User: An exposed phenylalanine on a strand is the landmark of this site. It belongs to the MutS-like N-terminal domain of a DNA mismatch repair protein from Chitinophagaceae, the target of a 73-residue minibinder.

The target sequence is: MSELLKQYKAIKEKYMDAILLFRVGDFYESFDEDAKTVSRCAGIILNDAKRRHAIQYCASLPANTLDTVLRKLVNAGYRVAICEQLEDPKSTKGLARRGVTGLLKPS

The starting binder is: HKFAYNPKLSPEDNHLVQSRGLLDFGRLYSEAYDAGDEARMEEVLKEFGGVFTPEQLEEAFKAWRERERLLDQ

Predicted starting complex, target first:
Amino acid sequence: MSELLKQYKAIKEKYMDAILLFRVGDFYESFDEDAKTVSRCAGIILNDAKRRHAIQYCASLPANTLDTVLRKLVNAGYRVAICEQLEDPKSTKGLARRGVTGLLKPS
Amino acid sequence: HKFAYNPKLSPEDNHLVQSRGLLDFGRLYSEAYDAGDEARMEEVLKEFGGVFTPEQLEEAFKAWRERERLLDQ
């Protein structure tokens, strides 16, 4: 399991009651059951994660579609946690630090 | 083409459809690139080149390659 996926799992463990949108470069990633929900609710393509053994499915959305996808998920009744890169991965020598900077709740 | 602009959709939903298309291009082209399958690379370029500019396709490919690199860290 990659160090990035270990980071994801450690953060997801704290947000099991939310859909976790996990920033990876120019994308927000969702995995497994979260990916199925994102795919169903926002029309994001659900991909088999066959190249990675720690996850089964992913749904990837370009970062500039975040507001549209968020609106669709919250309107469907889901809590959504937004995990951001806290430093630029292109200028970081190791794994970029990440943290949840937003938590959206249905009204 | 299924990722072409659809006037029946809102601008917001068209942007989402376009973004899905570029993402799908990046994934498919990257898979062919890793396999060394030049015929498949040409096929994917031809299919998506009817909808997206060369600049959009290049950016989509680079973004997907970076995503793959980051996921493997």
């Amino acid at each position: 399991m990659s160090e990035l996926l270990k980071q994801y799992k450690a953060i997801k463990e704290k947000y099991m009651d939310a859909i976790l949108l996990f920033r990876v470069g120019d994308f927000y990633e969702s995995f497994d059951e979260d990916a199925k929900t994102v795919s169903r609710c926002a029309g994001i393509i659900l991909n088999d994660a066959k190249r990675r053994h720690a996850i089964q499915y992913c749904a990837s959305l370009p970062a500039n579609t975040l507001d549209t996808v968020l609106r669709k998920l919250v309107n469907a009744g889901y809590r959504v946690a937004i995990c951001e890169q806290l430093e630029d991965p292109k200028s970081t020598k190791g794994l970029a630090r990440r943290g949840v900077t937003g938590l959206l709740k249905p009204s | 083409h299924k990722f072409a602009y659809n006037p029946k959709l809102s601008p917001e939903d068209n942007h989402l459809v376009q973004s899905r298309g570029l993402l799908d291009f990046g994934r498919l082209y990257s898979e062919a690139y890793d396999a060394g399958d030049e015929a498949r690379m040409e096929e994917v370029l031809k299919e998506f080149g009817g909808v997206f500019t060369p600049e959009q396709l290049e950016e989509a490919f680079k973004a997907w390659r970076e995503r793959e690199r980051l996921l493997d860290q």

How do the two fit together?

Advisor: All structures and outcomes here are computed, and none is measured. The binder's third helix lies across that phenylalanine, Phe27, and reaches the target's Glu29 and Arg52. Its first helix runs past the target's Ile45, Pro62 and Thr65. Each round is compared with the template, meaning the best design so far.

User: The first round makes Leu16Ile and Glu66Ser in the binder. What happens?

Advisor: The pair is predicted to bind worse. In the first helix, Leu16 rests on the target's Thr65, and isoleucine adds Ile44 and Thr68. In the third, the short serine gives up Glu66's contact with the target's Lys90. Binder Leu23 and Leu70 also lose touch with target prolines. Neither edit can be blamed alone, and the starting design remains the template.

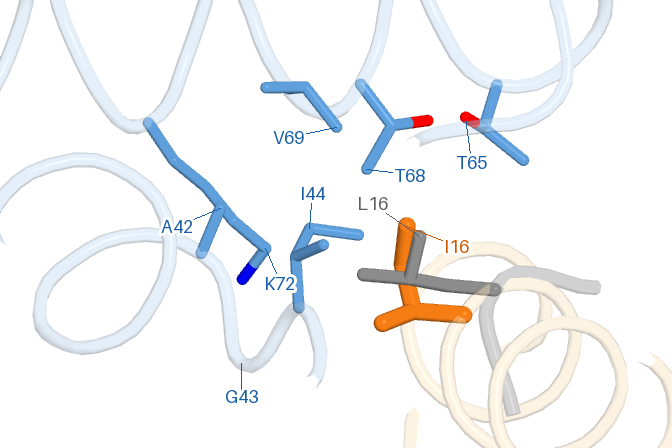
Leu16Ile is shown near the target's Ile44, Thr65 and Thr68, with the old side chain gray, the new one orange and target residues blue. The close-ups each come from a single predicted structure, whose polar contacts are dashed; a bond that most other predictions lack is treated as absent in the text.

User: What about Asp34Tyr with Gln73Ser?

Advisor: Predicted binding is greatly reduced. Position 34, in the first helix, has no lasting target contact before or after. At the binder's tail, serine keeps the backbone hydrogen bond to the target's Glu3 and adds one to Leu4, but loses glutamine's contact with Leu95. Contacts with the target's Pro89 and Lys90 also go. The tail may be less well seated, though an indirect effect of the tyrosine is possible.

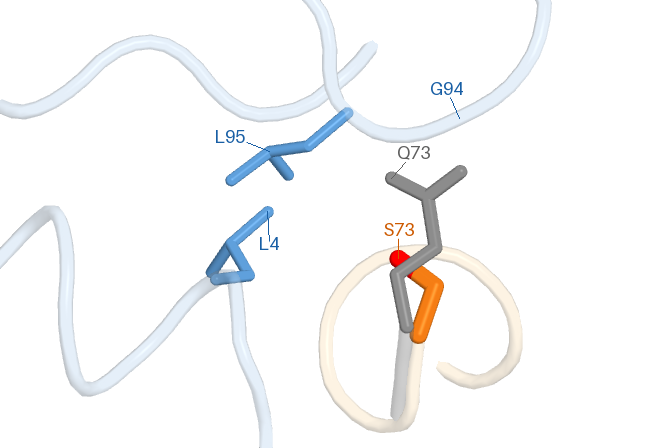
Gln73Ser is shown beside the target's Leu4, Gly94 and Leu95.

User: And Arg67Gln, in the third helix?

Advisor: This design is far inferior by the score. Arg67 lies against the target's Phe27, forms a salt bridge with Glu29 and hydrogen-bonds to Ser60. Glutamine still touches Phe27 and hydrogen-bonds to Glu29 and the Val24 backbone, but the charge pairing and the Ser60 bond are gone. Arginine's reach and charge seem to matter, even with the target's positive Arg52 nearby.

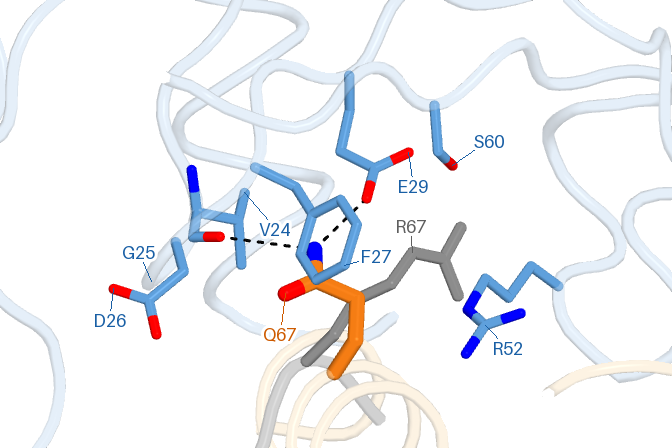
Arg67Gln is shown among the target's Val24, Phe27, Glu29, Arg52 and Ser60.

User: How does Leu23Ala fare?

Advisor: It is predicted to bind more tightly, and it becomes the template. Leu23, in the first helix, sits against the target's Phe27, Ser60 and Pro62, whereas alanine only grazes Phe27 and Pro62. The binder's Trp64 now settles onto Phe27 and Ser60. The likely explanation is that trimming the leucine makes room for a broad aromatic ring better suited to this surface.

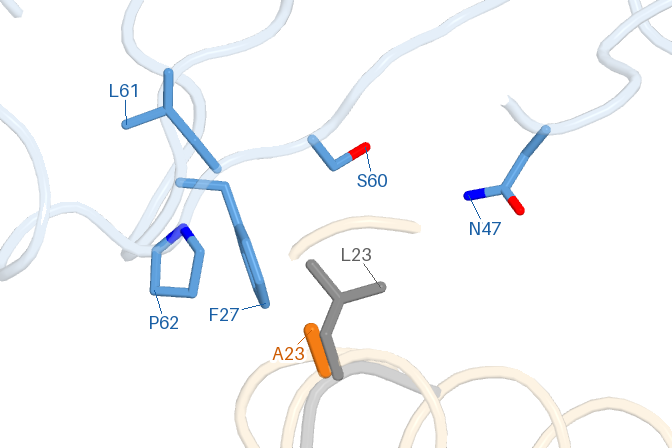
Leu23Ala is shown facing the target's Phe27, Ser60 and Pro62.

User: What does Trp64Leu do?

Advisor: The binder is predicted to bind much more weakly. Leucine at this third-helix position hardly reaches the target's Phe27 and leaves Ser60 uncovered, while binder Arg27 stops resting against the target's Asn47. Being hydrophobic is apparently not enough here, and the size of the indole ring probably counts. Trp64 stays.

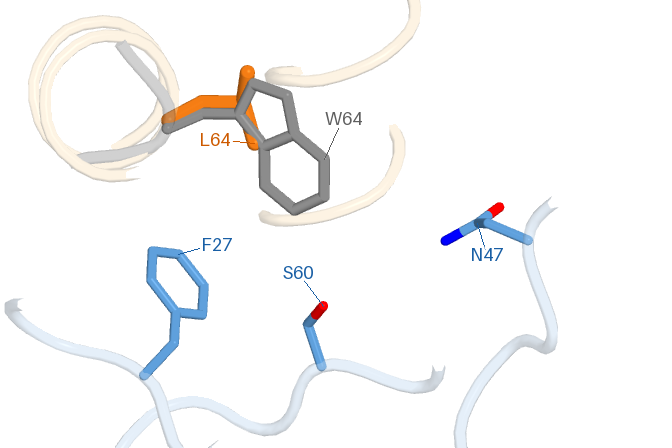
Trp64Leu is shown near the target's Phe27, Asn47 and Ser60.

User: Next come Leu16Met and Arg67His together.

Advisor: Predicted binding is sharply reduced. Methionine spreads over the target's Ile44, Thr65, Thr68 and Val69, leaving Lys72. Histidine touches Val24 and Phe27 and hydrogen-bonds to Glu29, but lacks arginine's salt bridge and Ser60 bond. Binder Arg27 also lets go of the target's Asn47. The result resembles Arg67Gln, which makes position 67 the suspect, although methionine's share is unknown.

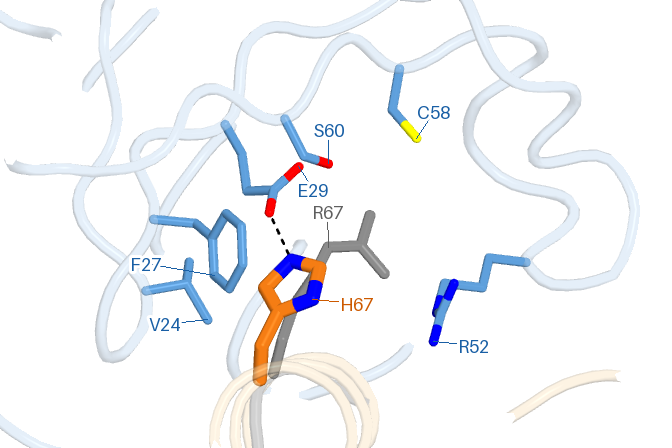
Arg67His is shown with the target's Val24, Phe27, Glu29 and Ser60.

User: What comes of Arg20Gln with Asp24Glu, both in the first helix?

Advisor: Predicted binding is improved, so both edits join Ala23 in the template. Arg20 hydrogen-bonds to the backbone of the target's Gly43. Glutamine keeps a contact with Ile44 and bonds instead to the backbones of Ile45 and Ser60, a job that suits an amide able to both donate and accept. Glu24 lies against the target's Ile45, as aspartate does. Binder Phe3 now reaches Ile45 too, and binder Ser19 bonds to the target's Asn64. The credit belongs to the pair.

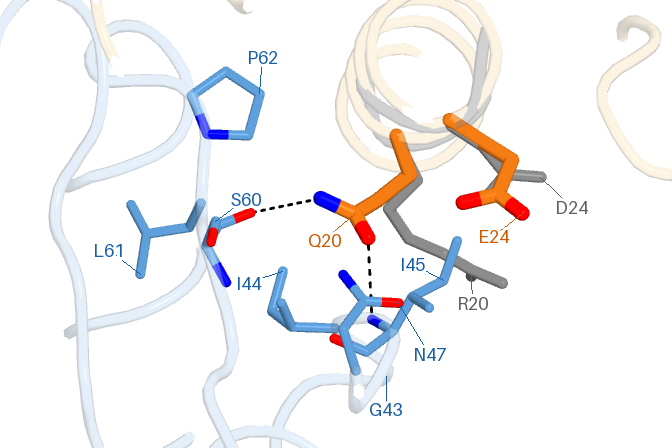
Arg20Gln and Asp24Glu are shown along the target's Gly43, Ile44, Ile45 and Ser60.

User: Suppose that position changes again, with Gln20Phe?

Advisor: Predicted binding is essentially unchanged. The ring trades glutamine's hydrogen bonds for a broad contact with the target's Ala42, Gly43, Ile44, Leu61, Pro62 and Thr65, while binder Phe3 leaves Ile45. Nonpolar burial seems to compensate for the lost polar bonds. The template keeps Gln20.

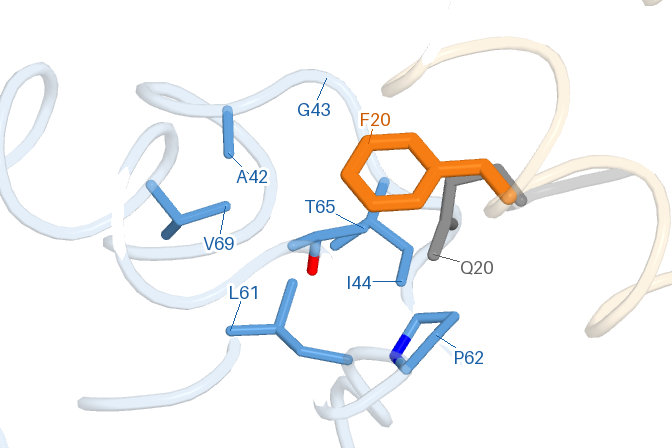
Gln20Phe is shown among the target's Ala42, Ile44, Leu61, Pro62 and Thr65.

User: And Ala63Tyr, in the third helix?

Advisor: It is neither superior nor inferior by the score. Alanine already touches the target's Phe27, and tyrosine extends to Asp26. Meanwhile, binder Ser19 loses its bond to the target's Asn64, and binder Glu66 leaves Lys90. The extra bulk fits without evident benefit, so Ala63 stays.

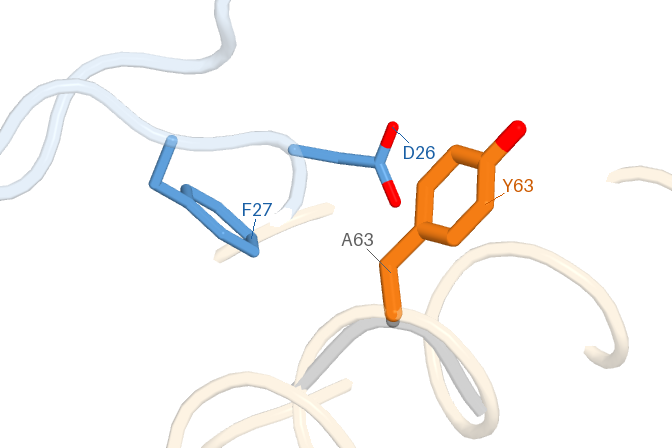
Ala63Tyr is shown beside the target's Asp26 and Phe27.

User: How does Glu68Gln turn out?

Advisor: The design is predicted to bind about as well as the template. Glu68, in the third helix, forms salt bridges with the target's Arg51 and Arg52, while neutral glutamine holds no lasting contact. Those bridges may be worth little because water competes for exposed charges. The edit is not kept.

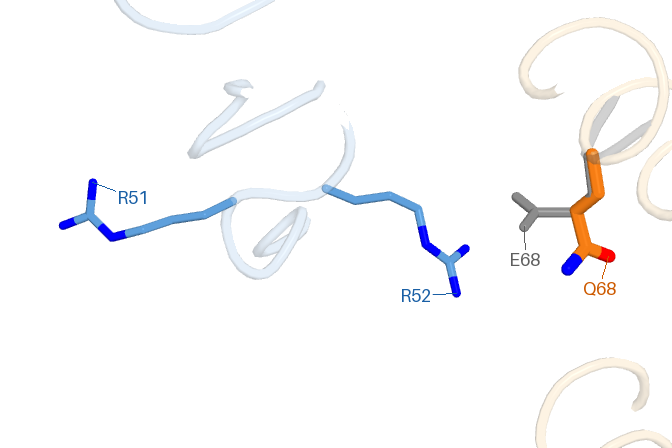
Glu68Gln is shown near the target's Arg51 and Arg52.

User: What if the charge is reversed, with Glu68Arg?

Advisor: Predicted binding again stays level. The salt bridges disappear and the new arginine sits near the target's like-charged Arg52, although binder Arg67 is no longer close to that residue. With negative, neutral and positive side chains all faring alike, charge at position 68 appears to matter little. The template retains Glu68.

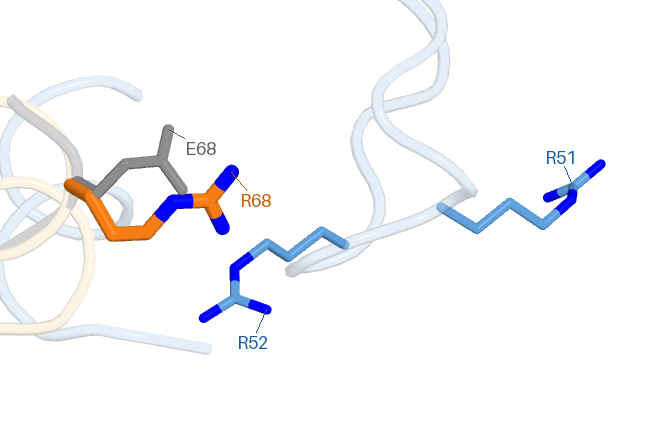
Glu68Arg is shown facing the target's Arg51 and Arg52.

User: What does Leu16Val do?

Advisor: It leaves predicted binding about where it is. Valine keeps the contact with the target's Thr65 and adds Thr68, whose methyl groups suit a small nonpolar neighbor. Leu16 stays, but a beta-branched residue is tolerated here. That hints, without proving it, that Glu66Ser contributes to the first round's decline.

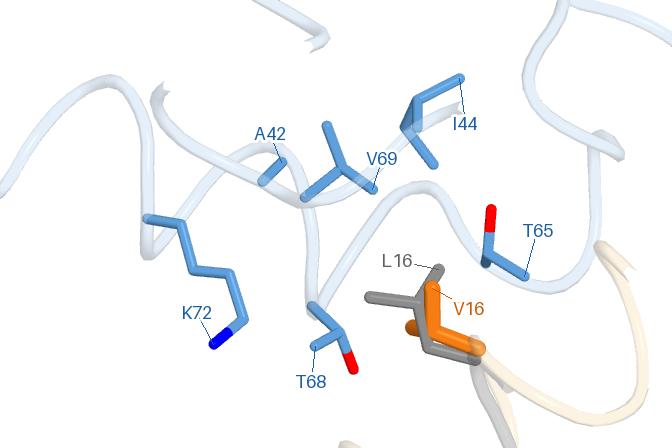
Leu16Val is shown next to the target's Thr65 and Thr68.

User: How about Gln20Trp with Asp72Ser?

Advisor: This pair is inferior by the score. Tryptophan lies on the target's Ala42, Gly43 and Ile44, with neither glutamine's hydrogen bonds nor phenylalanine's reach to Leu61 and Pro62. At the end of the third helix, serine loses Asp72's salt bridge with the target's Arg52 and only brushes Ser2. The binder's contacts with the target's Asn64 also go. Either edit could be responsible, and neither is kept.

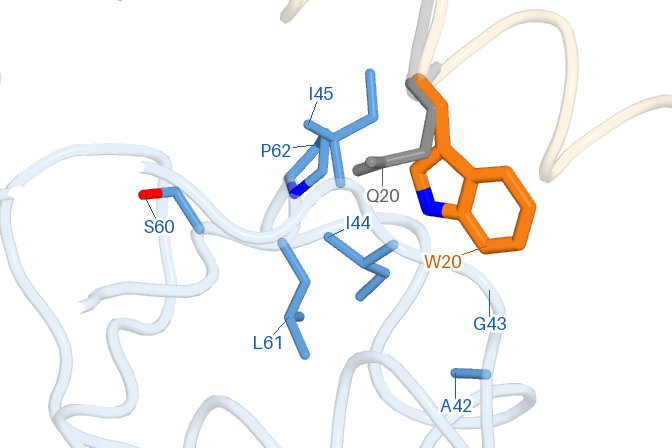
Gln20Trp is shown near the target's Ala42, Gly43 and Ile44.

User: And Leu16His with Arg67Asn?

Advisor: Together they are predicted to bind far worse. Histidine leaves the target's Thr65, touches Thr68 and hydrogen-bonds to the Ala42 backbone. Asparagine keeps contact with Phe27 and bonds to Glu29, but has no salt bridge or Ser60 bond. Histidine may contribute, yet glutamine, histidine and asparagine at position 67 all point the same way: a hydrogen bond to Glu29 does not seem to replace arginine.

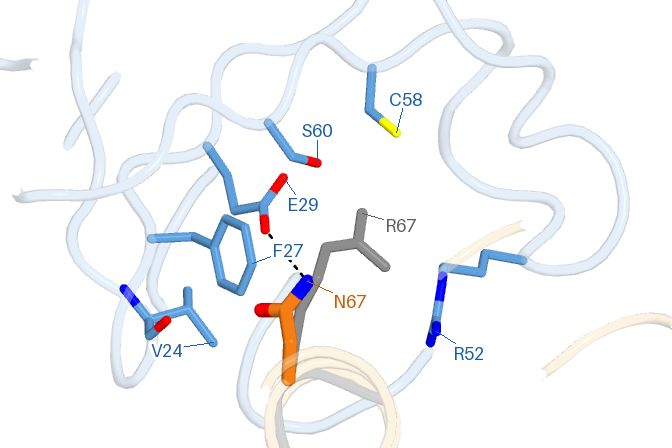
Arg67Asn is shown among the target's Phe27, Glu29, Arg52 and Ser60.

User: What happens with Asp13Trp and Leu71Gln?

Advisor: Predicted binding is reduced by a wide margin. In the first helix, tryptophan rests against the target's Lys72 but cannot replace aspartate's salt bridge to it. In the third, Leu71 contacts the target's Val24 and Arg52 and bonds to Ser2 through its backbone; glutamine loses these and touches Leu4 instead. Both a lost charge pair and a polar group in a partly greasy spot are plausible causes. The template is unchanged.

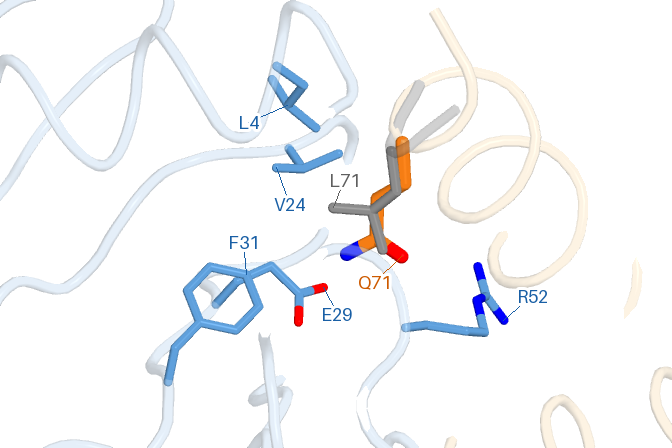
Leu71Gln is shown with the target's Leu4, Val24 and Arg52.

User: What is the effect of Glu66Arg?

Advisor: The two designs are about level by the score. Glutamate lies against the target's Lys90, whereas arginine forms a salt bridge with Asp26 and brings its positive charge near Lys90. Attraction and repulsion may cancel, so Glu66 stays.

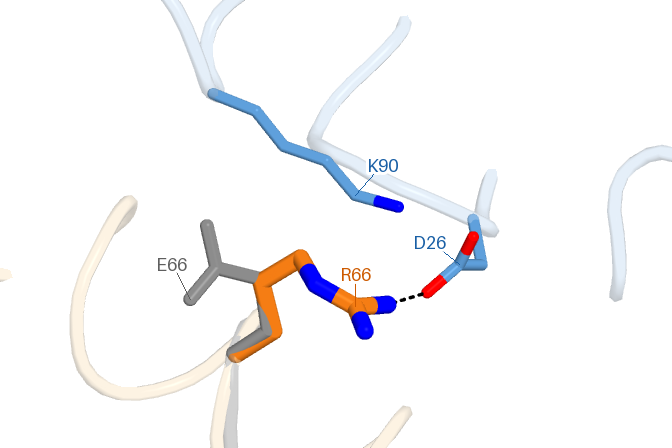
Glu66Arg is shown with the target's Asp26 and Lys90.

User: And Ala63Arg?

Advisor: Predicted binding shows no clear change. Arginine keeps the contact with the target's Phe27 and forms a salt bridge with Asp26, while distant binder Glu12 loses its bridge to the target's Arg71. As at position 66, pairing with Asp26 brings no net gain, and the edit is not adopted.

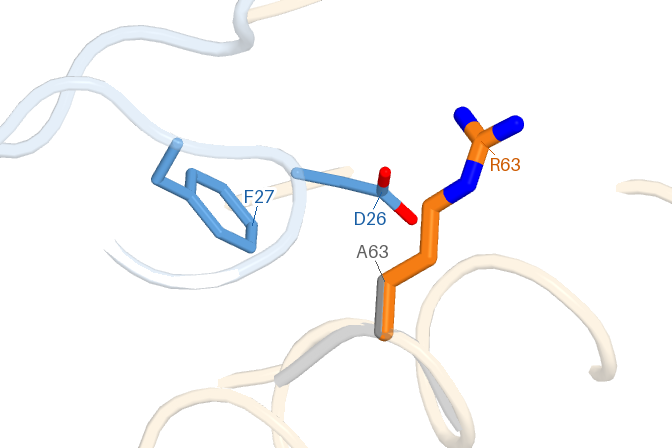
Ala63Arg is shown against the target's Asp26 and Phe27.

User: Which design is best overall?

Advisor: The one carrying Arg20Gln, Leu23Ala and Asp24Glu. It is predicted to bind far better than the starting design, and its modelled interface is confident.

Its sequence is: HKFAYNPKLSPEDNHLVQSQGLAEFGRLYSEAYDAGDEARMEEVLKEFGGVFTPEQLEEAFKAWRERERLLDQ

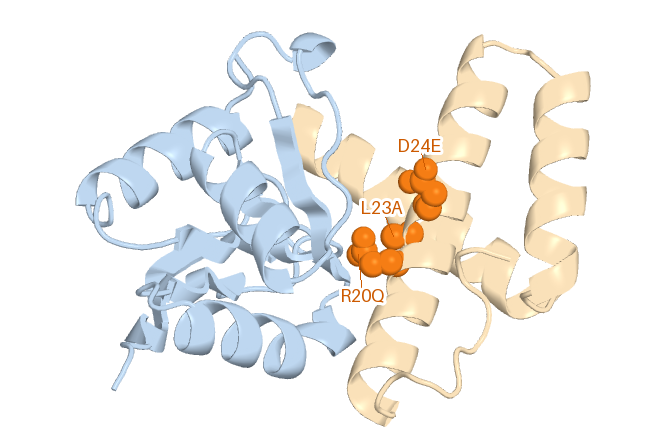
The whole final complex is shown with the target pale blue, the binder pale orange and the side chains that differ from the start as orange spheres.

User: So what does this target want from a binder?

Advisor: The predictions favor an interface built around the target's Phe27, Glu29 and Ser60. Binder position 64 calls for a large aromatic such as tryptophan, with a small residue at 23 apparently giving it room. Position 67 calls for arginine, which spans all of those target residues.

Along the target's Ile44 and Ile45, the predictions favor Gln20 together with Glu24, though phenylalanine serves about equally at 20. Leucine or valine suits position 16. Binder positions 63 and 68 are permissive, and 66 accepts either charge, so new salt bridges there offer little.

Asp13, Leu71, Asp72 and Gln73 are worth keeping in the binder, with less certainty, because each is replaced only alongside another edit. The clearest things to avoid are shrinking Trp64, swapping Arg67 for a shorter neutral residue, and crowding Phe27 with a bulky side chain at position 23.